# Side-chain swaps in an antibody Fv against a putative regulatory protein

The site on this putative regulatory protein poses a mixed chemical problem. Its helices and loops place basic and acidic side chains beside aromatic and aliphatic ones, so a binder must cover nonpolar surface while leaving charged groups paired or solvated.

Target sequence: MAINDNINKILRDRDLKAWKLAKEIGVDSGNLYAILRGENKNPTIDTLIKIADYLDITLDELVGR

Starting antibody Fv: VH: QVQLQQSGPRLVRPSQTLSLTCAISGDSSSSDYRAWSWIRQSPSRGLEWLGRTSYNSVWKNYYAVSVKSRITVNPDTSRNQFTLQLNSVTPEDTALYYCARSDLRYYPDPYFDYWGQGTLVTVSS VL: QSALTQPASVSGSPGQSITISCTGTSSNIGLHDAVSWYQQHPDKAPKVLLYDLNVRASGVSSRFSGSKSGNTASLTISGLQAEDQADYHCSSETEDDQNVFGGGTKLTVL

In silico complex, binder last:
């Protein structure tokens, strides 16, 4: 819940589309959308690293700590 | 219980500005994760998205390429509404105009979950 | 000239399943799963059925489902009912942040 809200806020702040994020980091868009909708509350660490690396932020920033 | 109520003139002369208003109830125009769009419909072009405004700490506007030189979408938070202004209209702008809401909380690409009732605007002399 | 191509009309009998296609390009339908579908009854505003390709909006029957293959998205309506007679519109976003719609499909229930 908190993690998906924080990711969605970062995407909106940067005007970055969810589909573009999925494409650029090479993850399935359906899996990413499930994370963003809060349906997947436990994304894999590998997925979180890919997101954080693309956004050029720390994992702490990504999860909102 | 979200409702979008449209108002505005139904006849506009060529070269004038088309102005429409969409009043919001059951939601706030300045809610985070909301986008407010104008879409029009005609027999020859079907549904055509014109533009949107959204709020996330600041207002951002996005306009369809076909009209971006002529369009402005403005929020009015004090009246809980948003407006369309389309300048320099021609008879090709005759259409049924809709306002619509998008919920961007979990997916920032818009889909339109609530629509106004529609306003048929005729552009003719 | 709609950016997305839909058949002008489709018909089916009560109880049948029908599919409405929506064909775009690699720059919209083929690019991502940001595809939505709208139902429009005569003299009414459109109403969202599906978003994110296959996610049903609140209160939408499970008879409505969505999928895609390549550049073509599909809306499937199973167990066709008389109230399904309406116009159906697909929508997608382009890589240039434009929302585009199909030309619409009139579904007739015979």
């Amino acid at each position: 819940m908190a993690i998906n809200d924080n990711i969605n806020k970062i995407l909106r702040d940067r005007d970055l589309k969810a589909w573009k994020l999925a494409k650029e980091i090479g993850v399935d868009s359906g899996n990413l959308y499930a994370i963003l909708r809060g349906e997947n509350k436990n994304p894999t660490i590998d997925t979180l690293i890919k997101i954080a690396d693309y956004l050029d932020i720390t994992l702490d920033e990504l999860v909102g700590r | 219980q979200v409702q979008l109520q449209q108002s505005g003139p139904r006849l506009v002369r060529p070269s004038q500005t088309l102005s429409l208003t969409c009043a919001i109830s059951g939601d706030s125009s300045s809610s985070d994760y909301r986008a407010w769009s104008w879409i029009r419909q005609s027999p020859s072009r079907g549904l055509e998205w014109l533009g949107r405004t959204s709020y996330n700490s600041v207002w951002k506007n996005y306009y369809a390429v076909s009209v971006k030189s002529r369009i402005t979408v403005n929020p009015d938070t004090s009246r809980n509404q948003f407006t369309l202004q389309l300048n320099s209209v021609t008879p090709e702008d005759t259409a049924l105009y809709y306002c619509a809401r998008s919920d961007l909380r979990y997916y920032p690409d818009p889909y339109f979950d609530y629509w106004g009732q529609g306003t048929l605007v005729t552009v003719s002399s | 000239q709609s950016a997305l191509t839909q058949p002008a009309s489709v018909s089916g009998s009560p109880g049948q399943s029908i599919t409405i296609s929506c064909t775009g390009t690699s720059s919209n339908i083929g690019l991502h799963d940001a595809v939505s579908w709208y139902q429009q009854h005569p003299d009414k505003a459109p109403k969202v059925l599906l978003y994110d390709l296959n996610v049903r909006a609140s209160g939408v029957s499970s008879r409505f489902s969505g999928s895609k293959s390549g550049n073509t998205a599909s809306l499937t309506i199973s167990g066709l009912q008389a109230e399904d007679q309406a116009d159906y519109h697909c929508s997608s976003e382009t890589e240039d942040d434009q929302n585009v719609f199909g030309g619409g499909t009139k579904l007739t229930v015979l």

Every structure and binding outcome here is computed, with nothing measured by experiment. Binder residues are marked HC (heavy chain) or LC (light chain), and unmarked residues belong to the target. Numbering is sequential along each chain.

## 1. HC Y107I

HC Y107I replaces a CDR-H3 tyrosine that only grazes N8, A18 and Y33. The prediction is essentially unchanged, and the start remains the running best. The isoleucine packs against R37, while HC Y106 trades its packing on L36 and R37 for a backbone hydrogen bond to N8, so gains and losses may cancel.

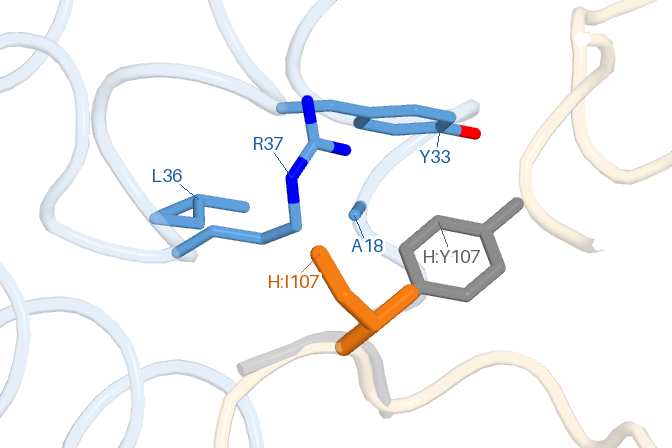
HC Y107I near A18, Y33, L36 and R37, with the old side chain gray, the new one orange and target residues blue. These views use one predicted model apiece and draw its polar contacts as dashes; the text goes by what most predictions agree on, which may be fewer bonds.

## 2. HC R105E, HC Y107E

This candidate puts glutamates at HC R105, which makes backbone hydrogen bonds to N8 and R12, and at the loosely engaged HC Y107. It comes out level in the prediction and is not kept. The backbone bonds survive, plausibly because they need no particular side chain, and HC E107 only brushes Y33 and R37.

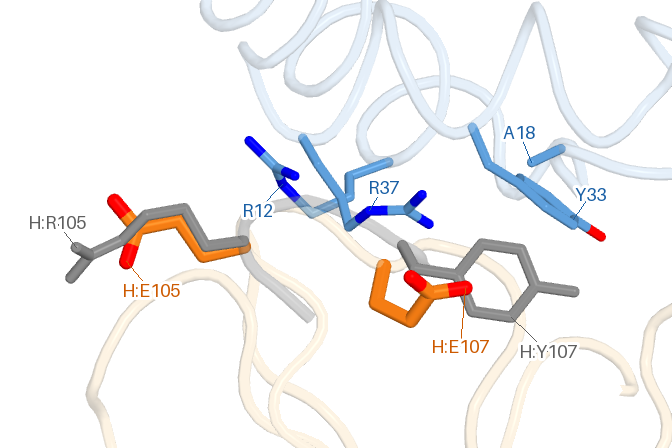
HC R105E and HC Y107E with R12, A18, Y33 and R37.

## 3. HC D109Q, LC L31W, LC E93W

Before these swaps, HC D109 skims K17 and W19, LC L31 rests on W19, and LC E93 forms a salt bridge with K17. The modelled interface deteriorates sharply. No reliable pose emerges, so added bulk and the lost charge pair are only possible causes.

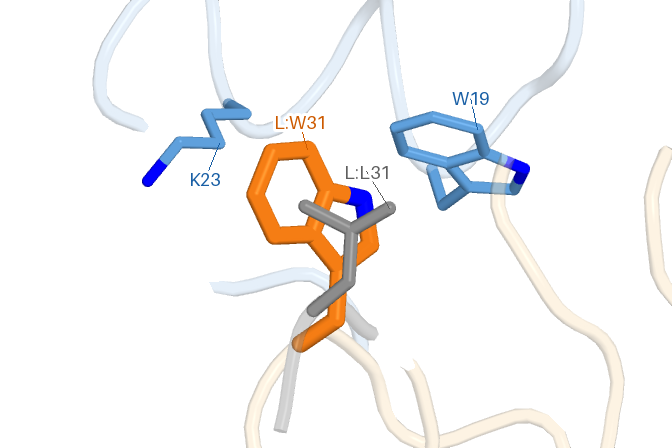
LC L31W with W19 and K23.

## 4. HC L104E, LC H32W, LC V55D

LC H32 packs against W19, while HC L104 and LC V55 lightly touch R12 and R37, respectively. Swapping all three has a strongly negative predicted effect. The binder cannot be placed with confidence, leaving no contacts to explain the result.

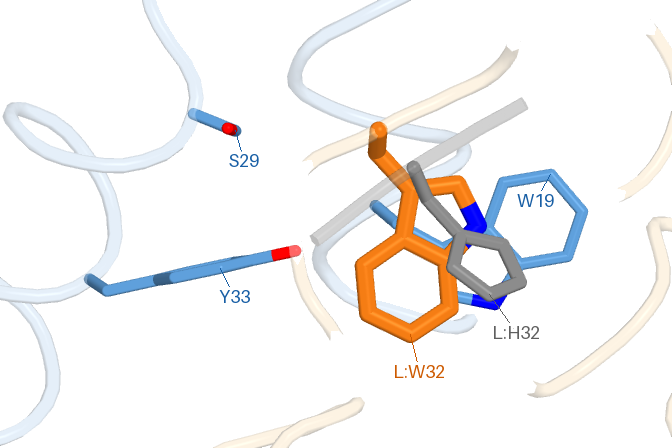
LC H32W with W19, S29 and Y33.

## 5. HC D32I, HC P108G

HC D32 in CDR-H1 has no stable target contact, and HC P108 in CDR-H3 lies against A18. The candidate comes out ahead in the prediction and becomes the running best. The new residues merely graze R12 and K17, respectively, and HC Y33 loses its hydrogen bond to R12, so these contacts do not explain the gain. Glycine may let the loop settle differently, but this pairing cannot separate the two swaps.

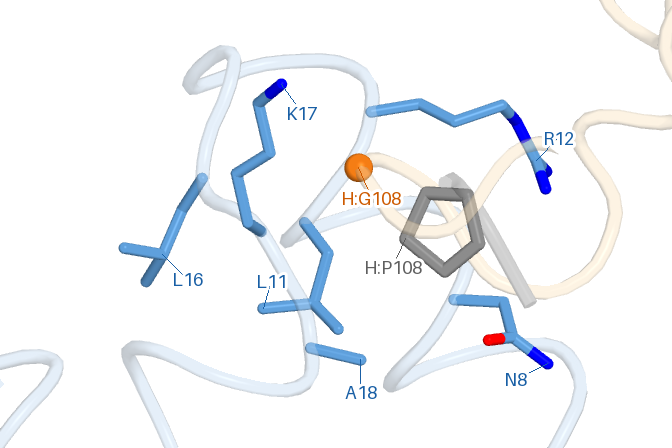
HC P108G with N8, L11, R12, L16, K17 and A18.

## 6. LC D52G

LC D52G removes a CDR-L2 side chain that packs against Y33 and forms a salt bridge with R37. The predicted effect is negative. Glycine retains only a faint contact with Y33, suggesting that the charge pair, the packing or both matter.

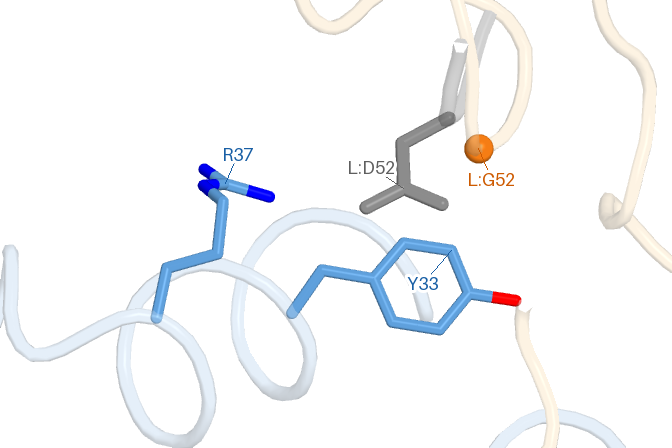
LC D52G with Y33 and R37.

## 7. HC G108S, HC D109A

In the running best, HC G108 brushes K17 and HC D109 hydrogen-bonds to Y33. The modelled interface holds steady under these swaps, which are not kept. Serine makes only marginal contacts and alanine no lasting ones, so the bond to Y33 appears dispensable here.

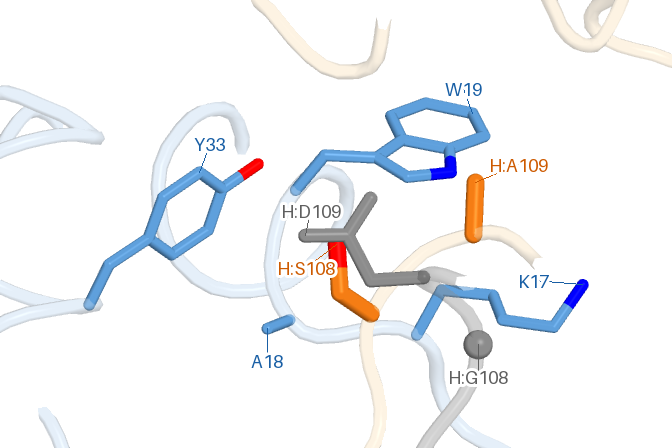
HC G108S and HC D109A with K17, A18, W19 and Y33.

## 8. HC R105G, HC Y107T, LC D52L

HC Y107 now packs against L11, R12 and D15, hydrogen-bonds to D15 and pairs backbones with A18. HC R105 makes a backbone bond to N8, and LC D52 engages Y33 and R37. The candidate falls behind in the prediction. Threonine keeps the A18 bond but packs on Y33 instead, glycine loses the N8 bond, and leucine preserves Y33 packing without the salt bridge. Any of these losses could contribute.

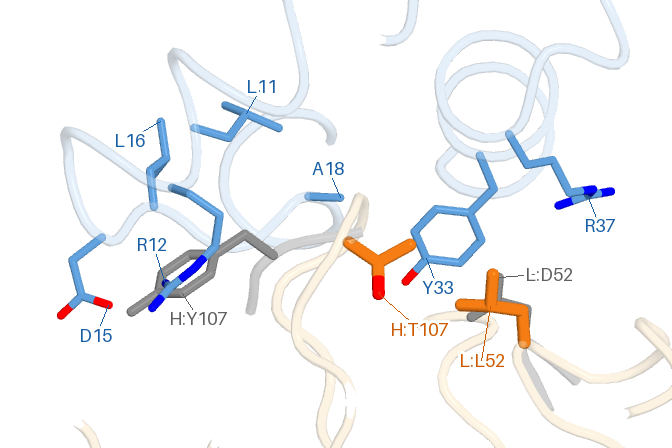
HC Y107T and LC D52L with L11, R12, D15, L16, A18, Y33 and R37.

## 9. LC H32A, LC V55D, LC D97W

LC H32 sits against W19, LC V55 grazes R37, and LC D97 in CDR-L3 forms a salt bridge with K17. With all three swapped, the modelled interface deteriorates. Alanine still meets W19, aspartate pairs with R37, and tryptophan lies against D15 and K17. The new salt bridge may not repay the loss of the old one and of HC Y33 packing on R12.

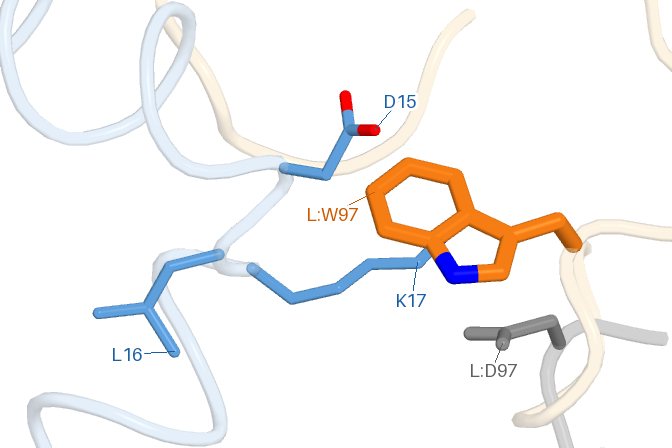
LC D97W with D15, L16 and K17.

## 10. HC Y106G, LC D52S

Both swaps affect partners of R37: HC Y106 packs against it and L36, while LC D52 pairs with its charge and contacts Y33. The candidate comes out behind in the prediction. Glycine makes a backbone bond to N8 and serine stays against Y33, but neither engages R37, which is the likely cost.

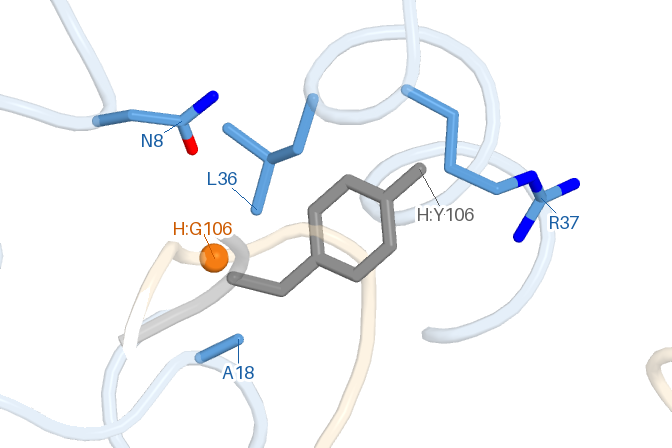
HC Y106G with N8, A18, L36 and R37.

## 11. LC A34G

LC A34G trims a CDR-L1 residue that scarcely reaches Y33. The modelled interface improves, and the swap joins the running best. Glycine is equally marginal, but LC D33 gains a hydrogen bond to the G30 backbone and LC E95 packs against W19, while LC L31 leaves K23. The benefit is probably indirect, through loop adjustment.

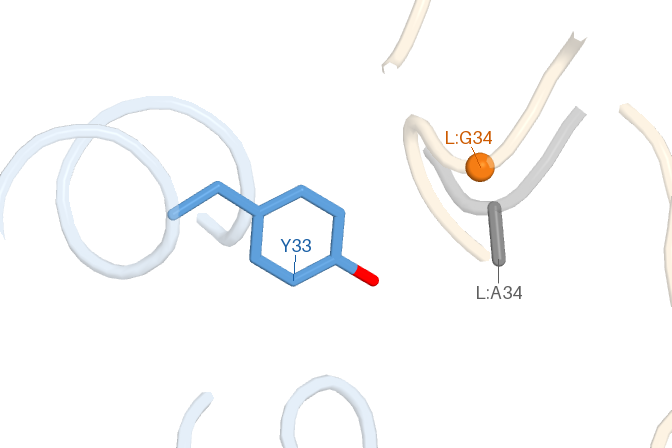
LC A34G with Y33.

## 12. HC S54Y, HC Y107I, HC D109S

HC S54 in CDR-H2 lacks a steady contact, and HC D109 bonds to Y33. HC Y107 covers L11, R12 and D15 through K17, with hydrogen bonds to N8 and D15. The predicted effect is positive, and all three swaps carry forward. The new tyrosine bonds to D15, serine retains the Y33 bond, and isoleucine keeps the backbone bond to N8 while packing against N8, L11 and R12. HC Y54 may take over the polar role of HC Y107, though no swap can be credited alone.

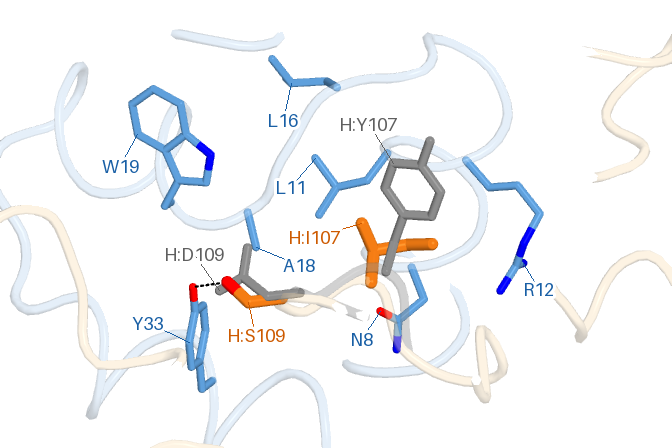
HC Y107I and HC D109S with N8, L11, R12, L16, A18, W19 and Y33.

## 13. HC Y106R, LC D33T, LC Y51I

HC Y106 rests on L36 and R37, LC D33 bonds to S29 and G30 near the like-charged D28, and framework residue LC Y51 skims R37. This candidate comes out far behind in the prediction. Arginine brings positive charge close to R37, threonine loses both hydrogen bonds, and isoleucine makes no stable contact. Repulsion and lost bonds, including two to R12, probably combine.

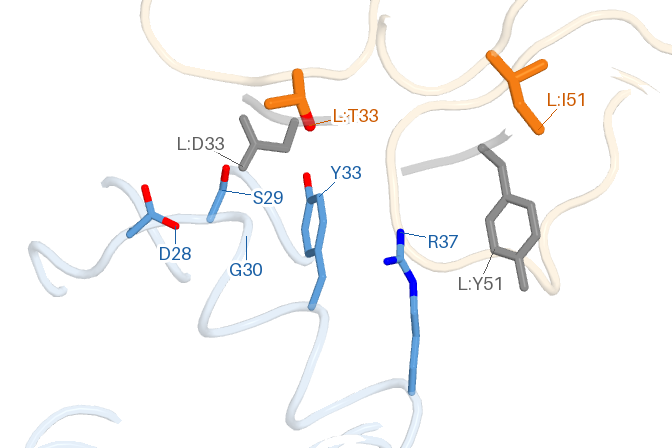
LC D33T and LC Y51I with D28, S29, G30, Y33 and R37.

## 14. HC I107E, HC G108P

HC I107 lies against N8, L11 and R12, while HC G108 just reaches A18. The modelled interface deteriorates greatly with these swaps. Glutamate only grazes A18, proline packs against Y33, and two backbone bonds to R12 disappear. A charge may suit the L11 patch poorly, and proline may restrict the loop.

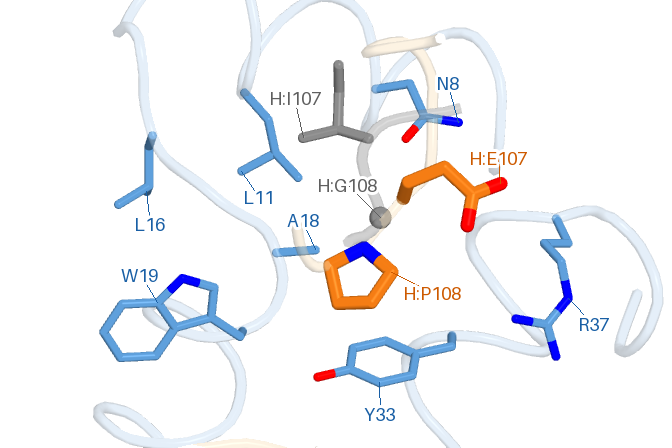
HC I107E and HC G108P with N8, L11, L16, A18, W19, Y33 and R37.

## 15. HC I32D

HC I32D restores the starting aspartate where isoleucine lightly touches R12. The predicted effect is negative. Aspartate forms a salt bridge with R12, yet HC R105 loses its backbone bond to that residue, HC I107 its packing on N8, and HC S109 its bond to Y33. The new pair may disturb the fit of CDR-H3.

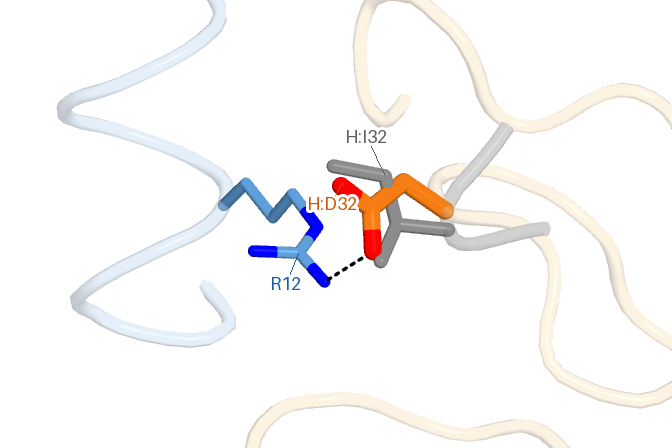
HC I32D with R12.

## 16. HC Y106R

HC Y106R alone replaces the ring lying against L36 and R37. The candidate falls far behind in the prediction. Arginine finds no steady partner, and HC I107 shifts onto Y33, L36 and R37, losing its N8 bond. Lost packing and repulsion from R37 plausibly displace the loop, and this swap could account for much of the result for candidate 13.

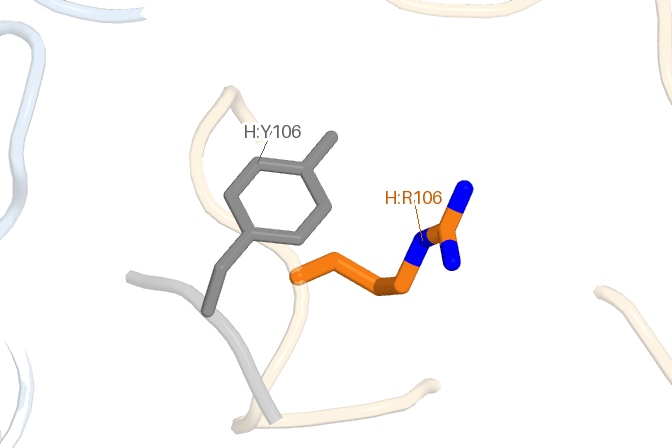
HC Y106R, with the old binder laid onto the new pose and no target residue close enough to draw.

## 17. HC Y54S, HC L104I, HC R105Y

HC Y54 hydrogen-bonds to D15, while HC L104 and HC R105 make backbone bonds to R12. The predicted effect of swapping them is strongly negative. All three bonds vanish, HC Y105 only brushes K17, and neighbouring residues lose contacts with N8 and R37. This suggests a wider shift of CDR-H3, with no single swap isolated as the cause.

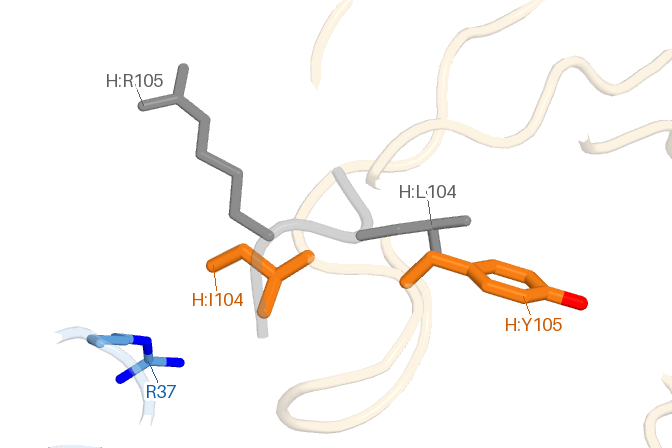
HC R105Y and HC L104I with R37, the old binder laid onto the new pose.

## The final design

Candidate 12 is the overall best, carrying HC D32I, HC S54Y, HC Y107I, HC P108G, HC D109S and LC A34G. It comes out far ahead of the start in the prediction, with a moderately confident interface.

Final sequence: VH: QVQLQQSGPRLVRPSQTLSLTCAISGDSSSSIYRAWSWIRQSPSRGLEWLGRTYYNSVWKNYYAVSVKSRITVNPDTSRNQFTLQLNSVTPEDTALYYCARSDLRYIGSPYFDYWGQGTLVTVSS VL: QSALTQPASVSGSPGQSITISCTGTSSNIGLHDGVSWYQQHPDKAPKVLLYDLNVRASGVSSRFSGSKSGNTASLTISGLQAEDQADYHCSSETEDDQNVFGGGTKLTVL

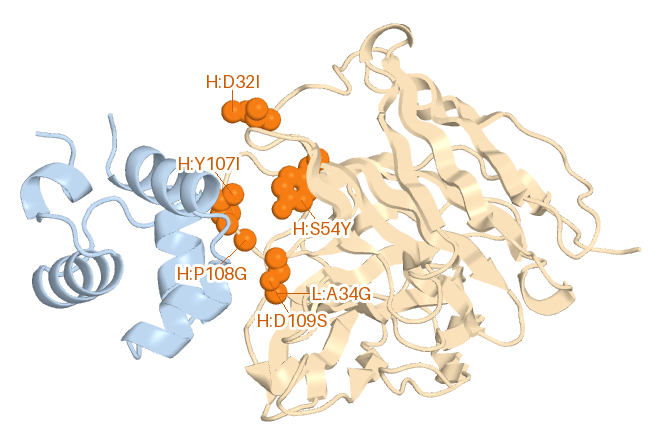
The final complex, with the target pale blue, the binder pale orange and side chains that differ from the start as orange spheres.

## What this target wants from a binder

The predictions favor a CDR-H3 with an aromatic ring at HC 106 against L36 and R37, a hydrophobic side chain at HC 107 against N8, L11 and R12, and backbone bonds to R12 from HC 104 and HC 105. Around this core, they favor aspartate at LC 52 opposite R37, glycine at LC 34, and isoleucine over aspartate at HC 32.

With support only from combined swaps, they also favor a small residue at HC 108, tyrosine at HC 54 for D15, CDR-L3 acids near K17, and the existing LC L31 and LC H32 against W19.

The predictions disfavor arginine at HC 106, removal of the partners of R37, and the tested combinations that add light-chain tryptophans or pair glutamate at HC 107 with proline at HC 108. A new salt bridge brings no predicted gain here when established contacts are lost along with it.